Student: The target is phosphoglycolate phosphatase from Pseudomonadota.

Target sequence: MNIQNVIFDWDGTLARTLDVWLDGYQRALELRNFTFQPKEIVAEFFHDHHKVPDKHPHIGFHEIAEETRKYVLQALQEVELYEGAIKTLSTLKDEKVPTSLVSSSSRRLLTSGTEVHGLSDFFQTTVAGDDGYGHKPDTRPFEEALDRMGADASRTLVIGDSHVDIWAGKALGCRTCLFAPISNNLFHNFDYLRSMNADHEIEHLPDLLECI

Starting minibinder: KKVTVTDEELKKIIELMKKIKEKFMEKKGKNPDKYKFLPVSSVPPVDLIVNQLKKNPDQAAELIFAMIAMARAADEDDEDVDKLEKLIKEILNR

Modelled complex:
Amino acid sequence: MNIQNVIFDWDGTLARTLDVWLDGYQRALELRNFTFQPKEIVAEFFHDHHKVPDKHPHIGFHEIAEETRKYVLQALQEVELYEGAIKTLSTLKDEKVPTSLVSSSSRRLLTSGTEVHGLSDFFQTTVAGDDGYGHKPDTRPFEEALDRMGADASRTLVIGDSHVDIWAGKALGCRTCLFAPISNNLFHNFDYLRSMNADHEIEHLPDLLECI
Amino acid sequence: KKVTVTDEELKKIIELMKKIKEKFMEKKGKNPDKYKFLPVSSVPPVDLIVNQLKKNPDQAAELIFAMIAMARAADEDDEDVDKLEKLIKEILNR
Repeated sequence: MNIQNVIFDWDGTLARTLDVWLDGYQRALELRNFTFQPKEIVAEFFHDHHKVPDKHPHIGFHEIAEETRKYVLQALQEVELYEGAIKTLSTLKDEKVPTSLVSSSSRRLLTSGTEVHGLSDFFQTTVAGDDGYGHKPDTRPFEEALDRMGADASRTLVIGDSHVDIWAGKALGCRTCLFAPISNNLFHNFDYLRSMNADHEIEHLPDLLECI
Repeated sequence: KKVTVTDEELKKIIELMKKIKEKFMEKKGKNPDKYKFLPVSSVPPVDLIVNQLKKNPDQAAELIFAMIAMARAADEDDEDVDKLEKLIKEILNR
């Protein structure tokens, strides 16, 4: 079936929020005279936070996390976009392919990031992580976006950089696209993500247009 | 092809998925370096699968196969993954 609409992820797909978190941790660690490589920062600090004090008892993780969070909350309000994001959204708009946004980010941060970049008018609807529809990979936030758009899941492409988007899309019968730019190799093990067998994989956002 | 799942099959799928998740958490605890880029959230939530099996069995099978592929990329020898795959394939082939 032809694709009639696209649901975008925000973090790691349109917006370079993962880079902001990495910068925040790197800054906080360096202020305390700790040196970690970027890939080590992601491996050690992006996930499973409750286990970090056991693995790194000497770094003062509580203080690092608080300093990182303080930096990140400010920096995310003006986060950079992935290359081709605006071009892709503009082309979809010109071709009358409706788009929506389903994000784990709070409503405040999502609105700030989309408004700063003039993206608000591209999306027919947006669903934020604290809008009350549960959290990805729960299908409810996607179902809400589809309902607001009057769209069929079977004619919808879901694009995201992580398993939560691909799993939710597959669970609804959407076409799925894994966004895997080379710069995101730092944040993901794409060999593991590729094992989910998304219908498409692209490294550059404008290539999404070939999936429609 | 329409997929239907009996109550007994649903219970078996849930049991196998819980075992797979528990083993993954145990393996990650014992060898964190091997699994450092595979967080606990890399295993699909059981309630997502259960809800999907109730609502849309055809799509649930596809999601379960994606989970199986991911589990095998992390660890090729898992009896419960093999049992789950066999069960799903039997359901799809009837």

All structures and binding outcomes here are computer predictions, not measurements.

How does the L48Y mutant bind compared with the starting design, our baseline?

Tutor: It is predicted to bind more weakly, so the baseline stays. L48, in the binder's second helix, rests against target P137, whereas the mutant cannot be placed reliably on the target. Tyrosine's larger, rigid ring may be hard to fit there.

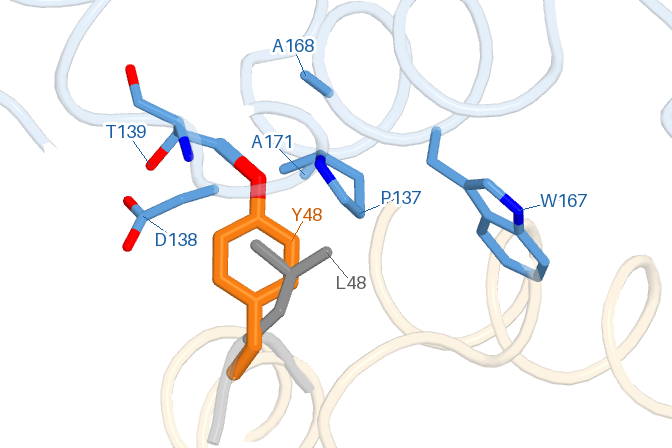
L48Y, with the old side chain gray, the new one orange and target residues blue, including P137, W167 and A171. The close-ups each come from a single predicted structure, whose polar contacts are dashed; the text goes by what most predictions agree on, which may be fewer bonds.

Student: Does K28R/K36T make the binder stick better?

Tutor: No, predicted binding worsens, and both mutations are dropped. In the baseline, K28 in the binder's first helix forms a salt bridge with target D48, and K36 in the following loop touches target A43. The mutant has no dependable bound structure. Arginine keeps the charge while threonine loses charge and reach, but their effects cannot be separated.

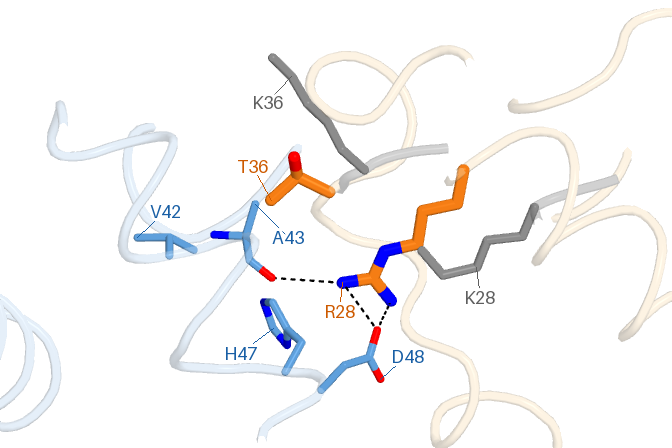
K28R/K36T beside target V42, A43, H47 and D48.

Student: Does K36I/A66D bind the target better?

Tutor: No, it is expected to bind worse and is set aside. Binder K36 originally meets target A43, and A66, in the third helix, meets target M196. No clear binding arrangement emerges for the mutant. Putting charged aspartate against methionine could be costly, though K36I may contribute too.

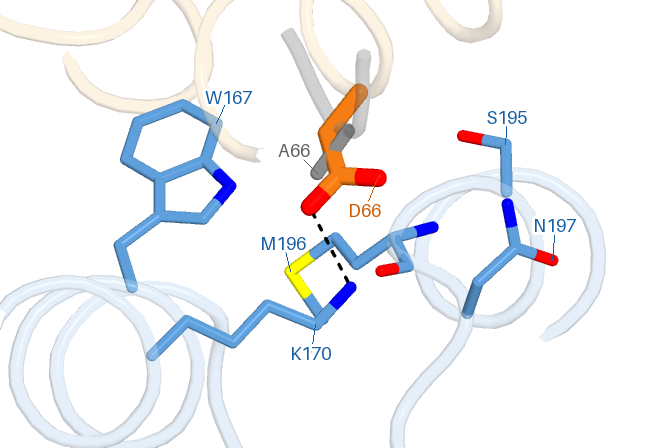
A66D near target W167, K170 and M196.

Student: Would Q59R disrupt binding?

Tutor: No, it enhances predicted binding and becomes the baseline. Glutamine in the binder's third helix touches target A171 and G173; arginine keeps both and adds K170 and L172. Its longer chain plausibly covers the end of that target helix better. Elsewhere, binder L48, L63 and A66 gain contacts with target A171, K170 and W167, respectively.

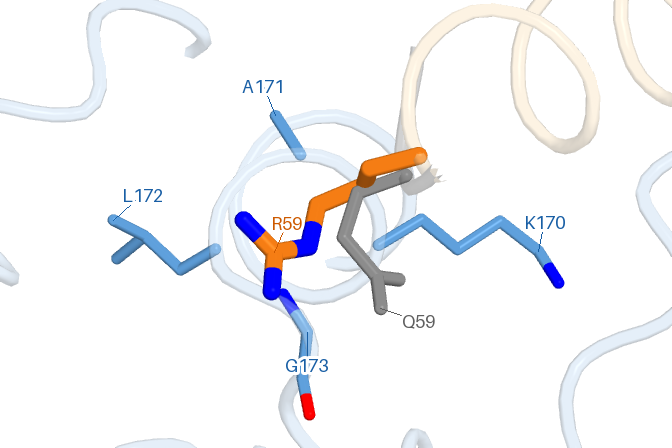
Q59R with target K170, A171, L172 and G173.

Student: Would you expect F37H to loosen the binder's hold?

Tutor: Yes, the modelled hold loosens, so the mutation is not kept. Phenylalanine in the binder's loop lies against target K39 and A43, while histidine only grazes K39 and N189. A smaller, more polar ring probably covers this patch less well.

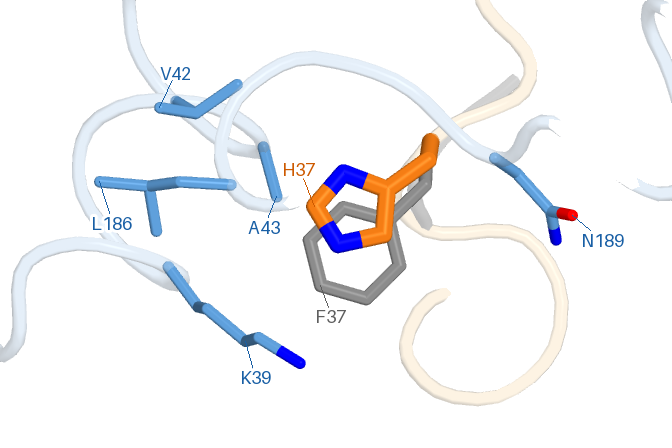
F37H near target K39, V42, A43 and N189.

Student: How does M70Y compare with the baseline?

Tutor: It is predicted to bind far more weakly and is discarded. M70, in the binder's third helix, nestles against target M196, and with tyrosine no trustworthy complex emerges. I infer that this site suits a flexible nonpolar chain better than a stiff ring.

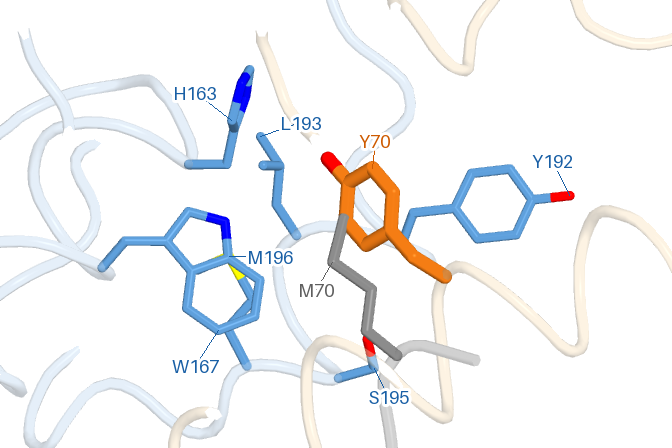
M70Y among target W167, Y192, S195 and M196.

Student: Does A74F help the binder stick?

Tutor: No, it makes computed binding worse, so alanine stays. Either side chain at this third-helix position contacts target Y192. Binder V40 gains a backbone hydrogen bond to target D48, and binder S42 switches its backbone hydrogen bond from target H163 to Y192. Meanwhile, binder M70 loses target M196. The bulky ring may be shifting the interface at a net cost.

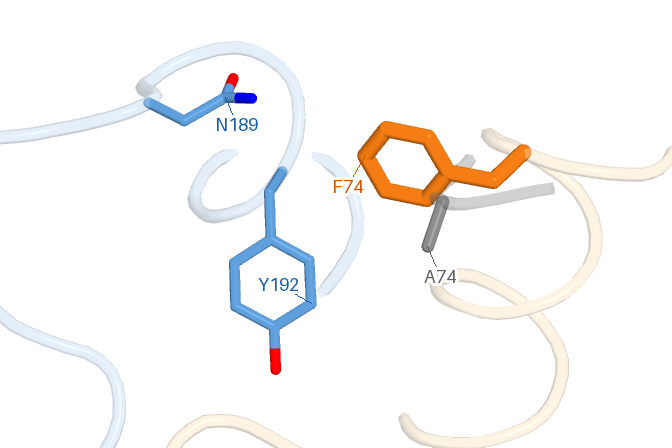
A74F beside target N189 and Y192.

Student: Does L38I/A66M improve binding?

Tutor: Yes, predicted binding goes up, and both mutations join the baseline. In the binder's loop, isoleucine keeps leucine's contact with target Y192. Where binder A66 touches only target W167, methionine also reaches K170 and M196. Binder S42 gains a hydrogen bond to target Y192, and binder M70 picks up target S195. Methionine filling spare room is a plausible explanation, but neither mutation appears alone, so the credit belongs to the pair.

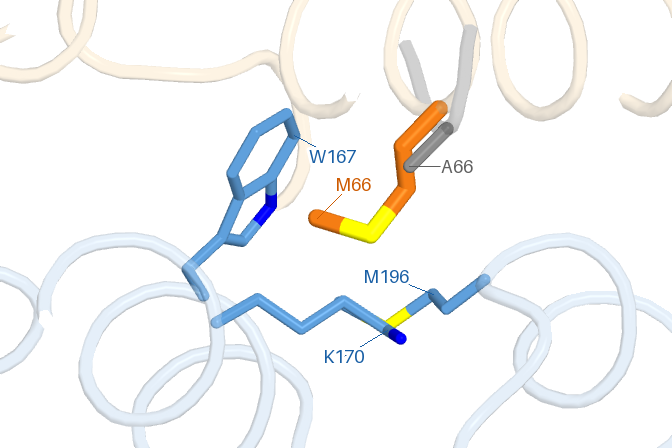
A66M with target W167, K170 and M196.

Student: Would R59K disrupt binding?

Tutor: Yes, binding is predicted to suffer, and arginine stays. Binder R59 lies along target A171, L172 and G173, whereas lysine only brushes K170, A171 and G173. A hydrogen bond from binder S41 to target H163 also disappears. Both side chains are positive, so arginine's reach and broad, flat tip seem to matter beyond charge.

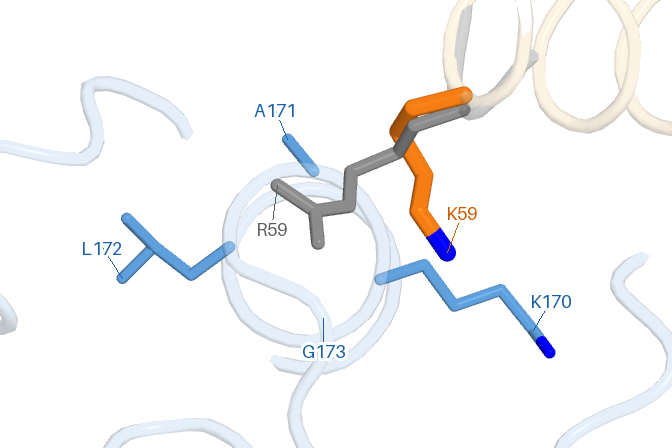
R59K beside target K170, A171, L172 and G173.

Student: Would you expect L48M/R59Y to loosen the hold?

Tutor: Yes, the predicted hold loosens greatly, and the pair is dropped. In the baseline, binder L48 sits against target W167 and A171, and binder R59 covers target A171 through G173. The mutant's placement is too uncertain to read contacts from. Reshaping both neighbours of target A171 may spoil the fit, though either mutation could be responsible.

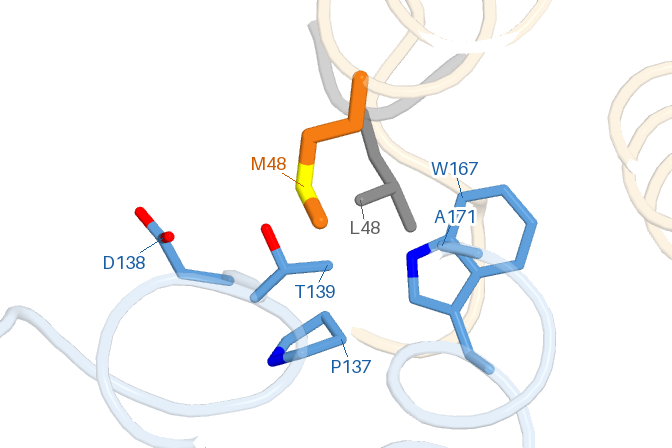
L48M near target P137, W167 and A171.

Student: Describe how V40L/A74L binds relative to the baseline.

Tutor: It is expected to bind about equally well, so the baseline is unchanged. Binder V40, in the loop, only skims target D48, as binder A74 does target Y192; the leucines make both contacts fuller. However, binder D33 loses its salt bridge to target K55, and target Y192 loses its hydrogen bond with binder S42 and its contact with binder A73. The gains and losses may cancel.

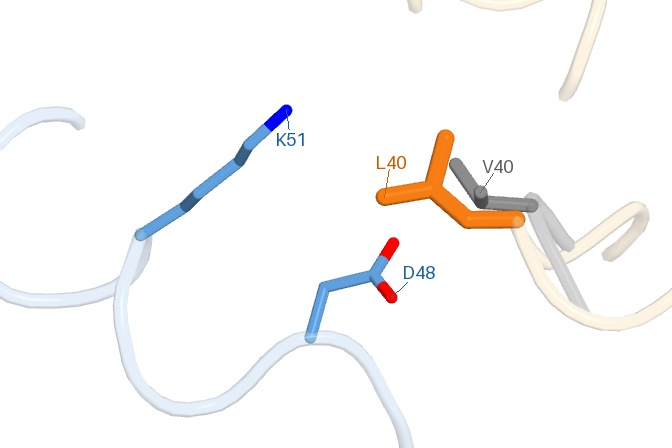
V40L beside target D48 and K51.

Student: Does M66I/M70F make the binder stick better?

Tutor: No, it makes modelled binding far worse, so both methionines stay. At binder position 66, isoleucine keeps target K170 and M196 but loses W167. Binder M70 spans target W167, Y192, S195 and M196, while phenylalanine meets only Y192. Binder S41 also loses a hydrogen bond to target H163. Unbranched, flexible chains seem to follow this surface better, although the blame cannot be divided.

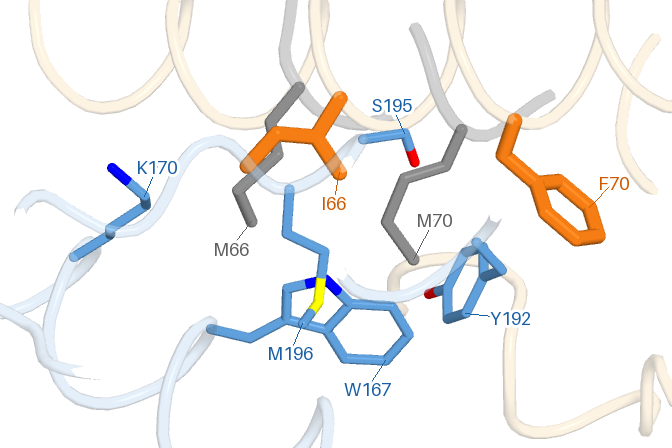
M66I/M70F with target W167, K170, Y192, S195 and M196.

Student: Does L48K/M70A bind any better?

Tutor: No, it is predicted to bind far worse and is not kept. Binder L48 and M70 both touch target W167 in the baseline, as part of a stretch of contacts running from target A171 to M196. The mutant finds no convincing position on the target. Lysine brings charge to a nonpolar patch and alanine removes most of a side chain, so either could hurt.

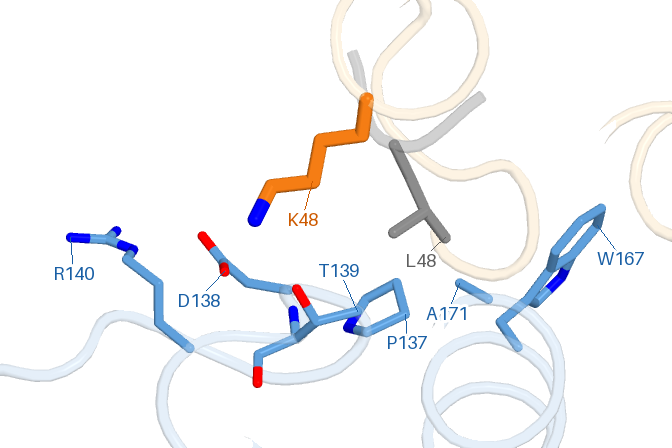
L48K, with the mutant laid onto the baseline's pose, near target P137, W167 and A171.

Student: Would S41N/L48N disrupt binding?

Tutor: Yes, computed binding is badly disrupted, and the baseline stands. S41 in the binder's loop makes backbone and side-chain hydrogen bonds with target H163; asparagine keeps only the latter kind. At binder position 48, asparagine gives up target W167 and A171 and scarcely reaches P137 and T139. A new salt bridge from binder K36 to target E44 does not compensate. Lost nonpolar contact is a likely cause, but S41N may share the blame.

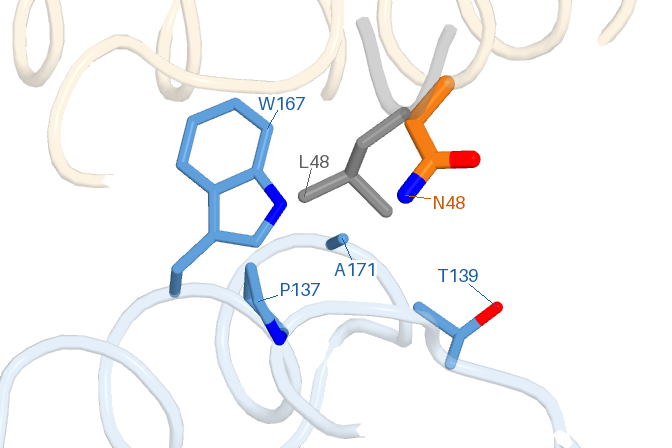
L48N among target P137, T139, W167 and A171.

Student: Would you expect A73L to loosen the binder's grip?

Tutor: Yes, the predicted grip loosens sharply, so alanine stays. Both residues touch target Y192 from the binder's third helix. With leucine, binder S42 loses its hydrogen bond to that tyrosine and binder M70 loses target S195, although binder F37 gains target N189. The added bulk may push neighbouring contacts apart.

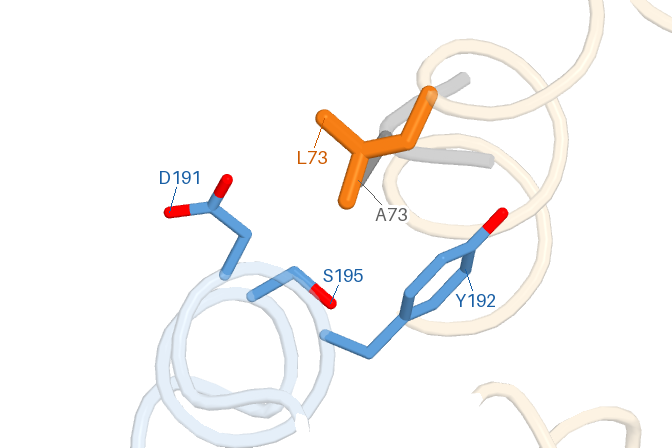
A73L beside target D191, Y192 and S195.

Student: How does the F37L mutant compare with the baseline?

Tutor: It is predicted to bind more tightly and becomes the baseline. Binder F37 contacts target K39, V42 and A43; leucine keeps V42 and trades the others for F187 and H188. Binder D33 loses its salt bridge to target K55, and binder A73 eases away from target Y192. Given how histidine fares here, the position seems to favor a nonpolar side chain without needing a ring.

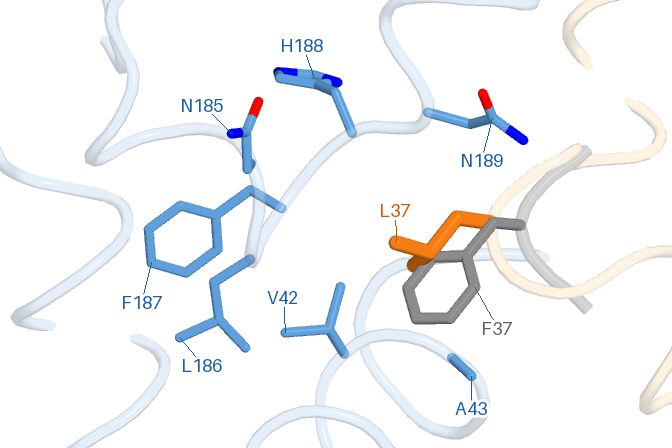
F37L near target V42, A43, F187 and H188.

Student: On this baseline, does A73L make the binder stick better?

Tutor: No, predicted binding is again far worse, and the mutation is dropped. Binder A73 now sits at the edge of contact with target Y192 and S195. Leucine presses on Y192, but binder A74 loses that tyrosine and binder M70 again loses target S195. New loop contacts, such as binder I38 with target N189, do not make up for it. A light contact apparently need not mean room to grow.

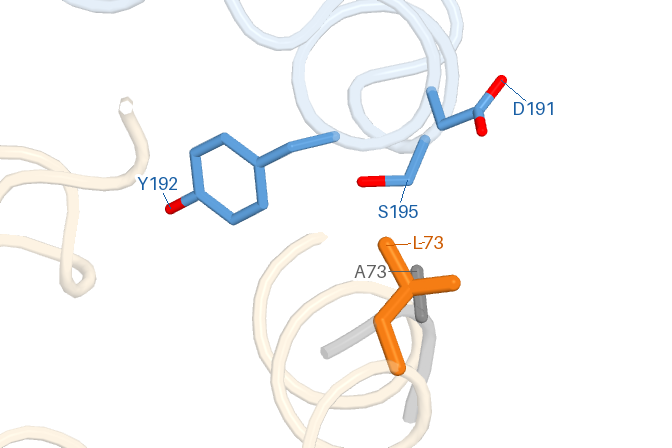
A73L with target D191, Y192 and S195.

Student: Does L10K/P44F improve binding?

Tutor: Yes, modelled binding goes up, and both mutations are kept. Position 10, in the binder's first helix, has no lasting target contact with either side chain. Binder P44, in the loop, touches target W167, whereas phenylalanine finds no consistent partner. Target Y192 gains contacts with binder V43 and A73 and a backbone hydrogen bond with binder M70. Against that, binder K28 loses its salt bridge to target D48, binder L37 loses target F187, and binder S41 loses its backbone hydrogen bond to target H163. Removing proline might let the loop resettle, but the contacts do not clearly explain the gain.

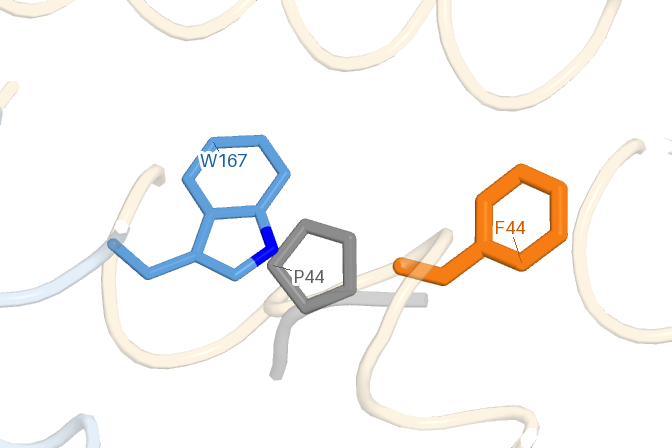
P44F with target W167.

Student: Which design comes out best, and what does this target want from a binder?

Tutor: The best carries L10K/F37L/L38I/P44F/Q59R/A66M. It is predicted to bind far better than the starting design, with a confidently modelled interface.

Its sequence: KKVTVTDEEKKKIIELMKKIKEKFMEKKGKNPDKYKLIPVSSVFPVDLIVNQLKKNPDRAAELIFMMIAMARAADEDDEDVDKLEKLIKEILNR

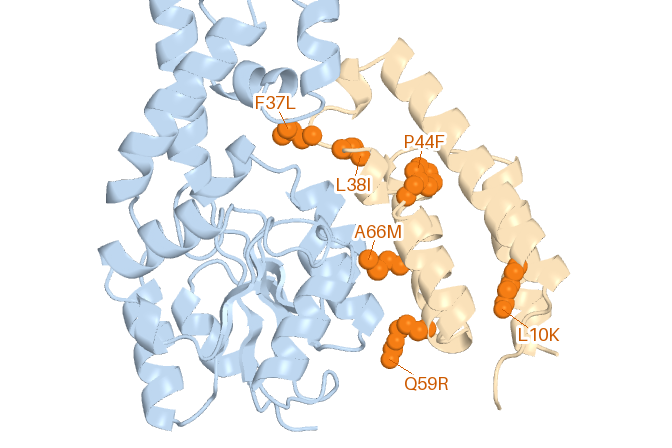
The whole final complex, with the target pale blue, the binder pale orange and side chains that differ from the start as orange spheres.

Tutor: The predictions favor a nonpolar core in which binder L48, L63, M66 and M70 cover the target surface formed by W167, K170, A171, Y192 and M196. Leucine suits position 48 and flexible methionine suits 66 and 70, though much of that evidence comes from paired mutations.

Around that core, they favor arginine at binder position 59, beside target A171, and leucine at 37, against target V42 and H188. Binder I38, V43, A73 and A74 gather around target Y192, and position 73 is best left as alanine. The hydrogen bond from binder S41 to target H163 and the salt bridge from binder K55 to target E143 add polar contacts, though no mutant isolates their value.

In the binder, the predictions argue against tyrosine at 48 or 70, histidine at 37, lysine at 59, leucine at 73 and phenylalanine at 74, and more tentatively against polar or charged residues at 48 and 66. Extra bulk seems to pay where it reaches more of the target without displacing its neighbours.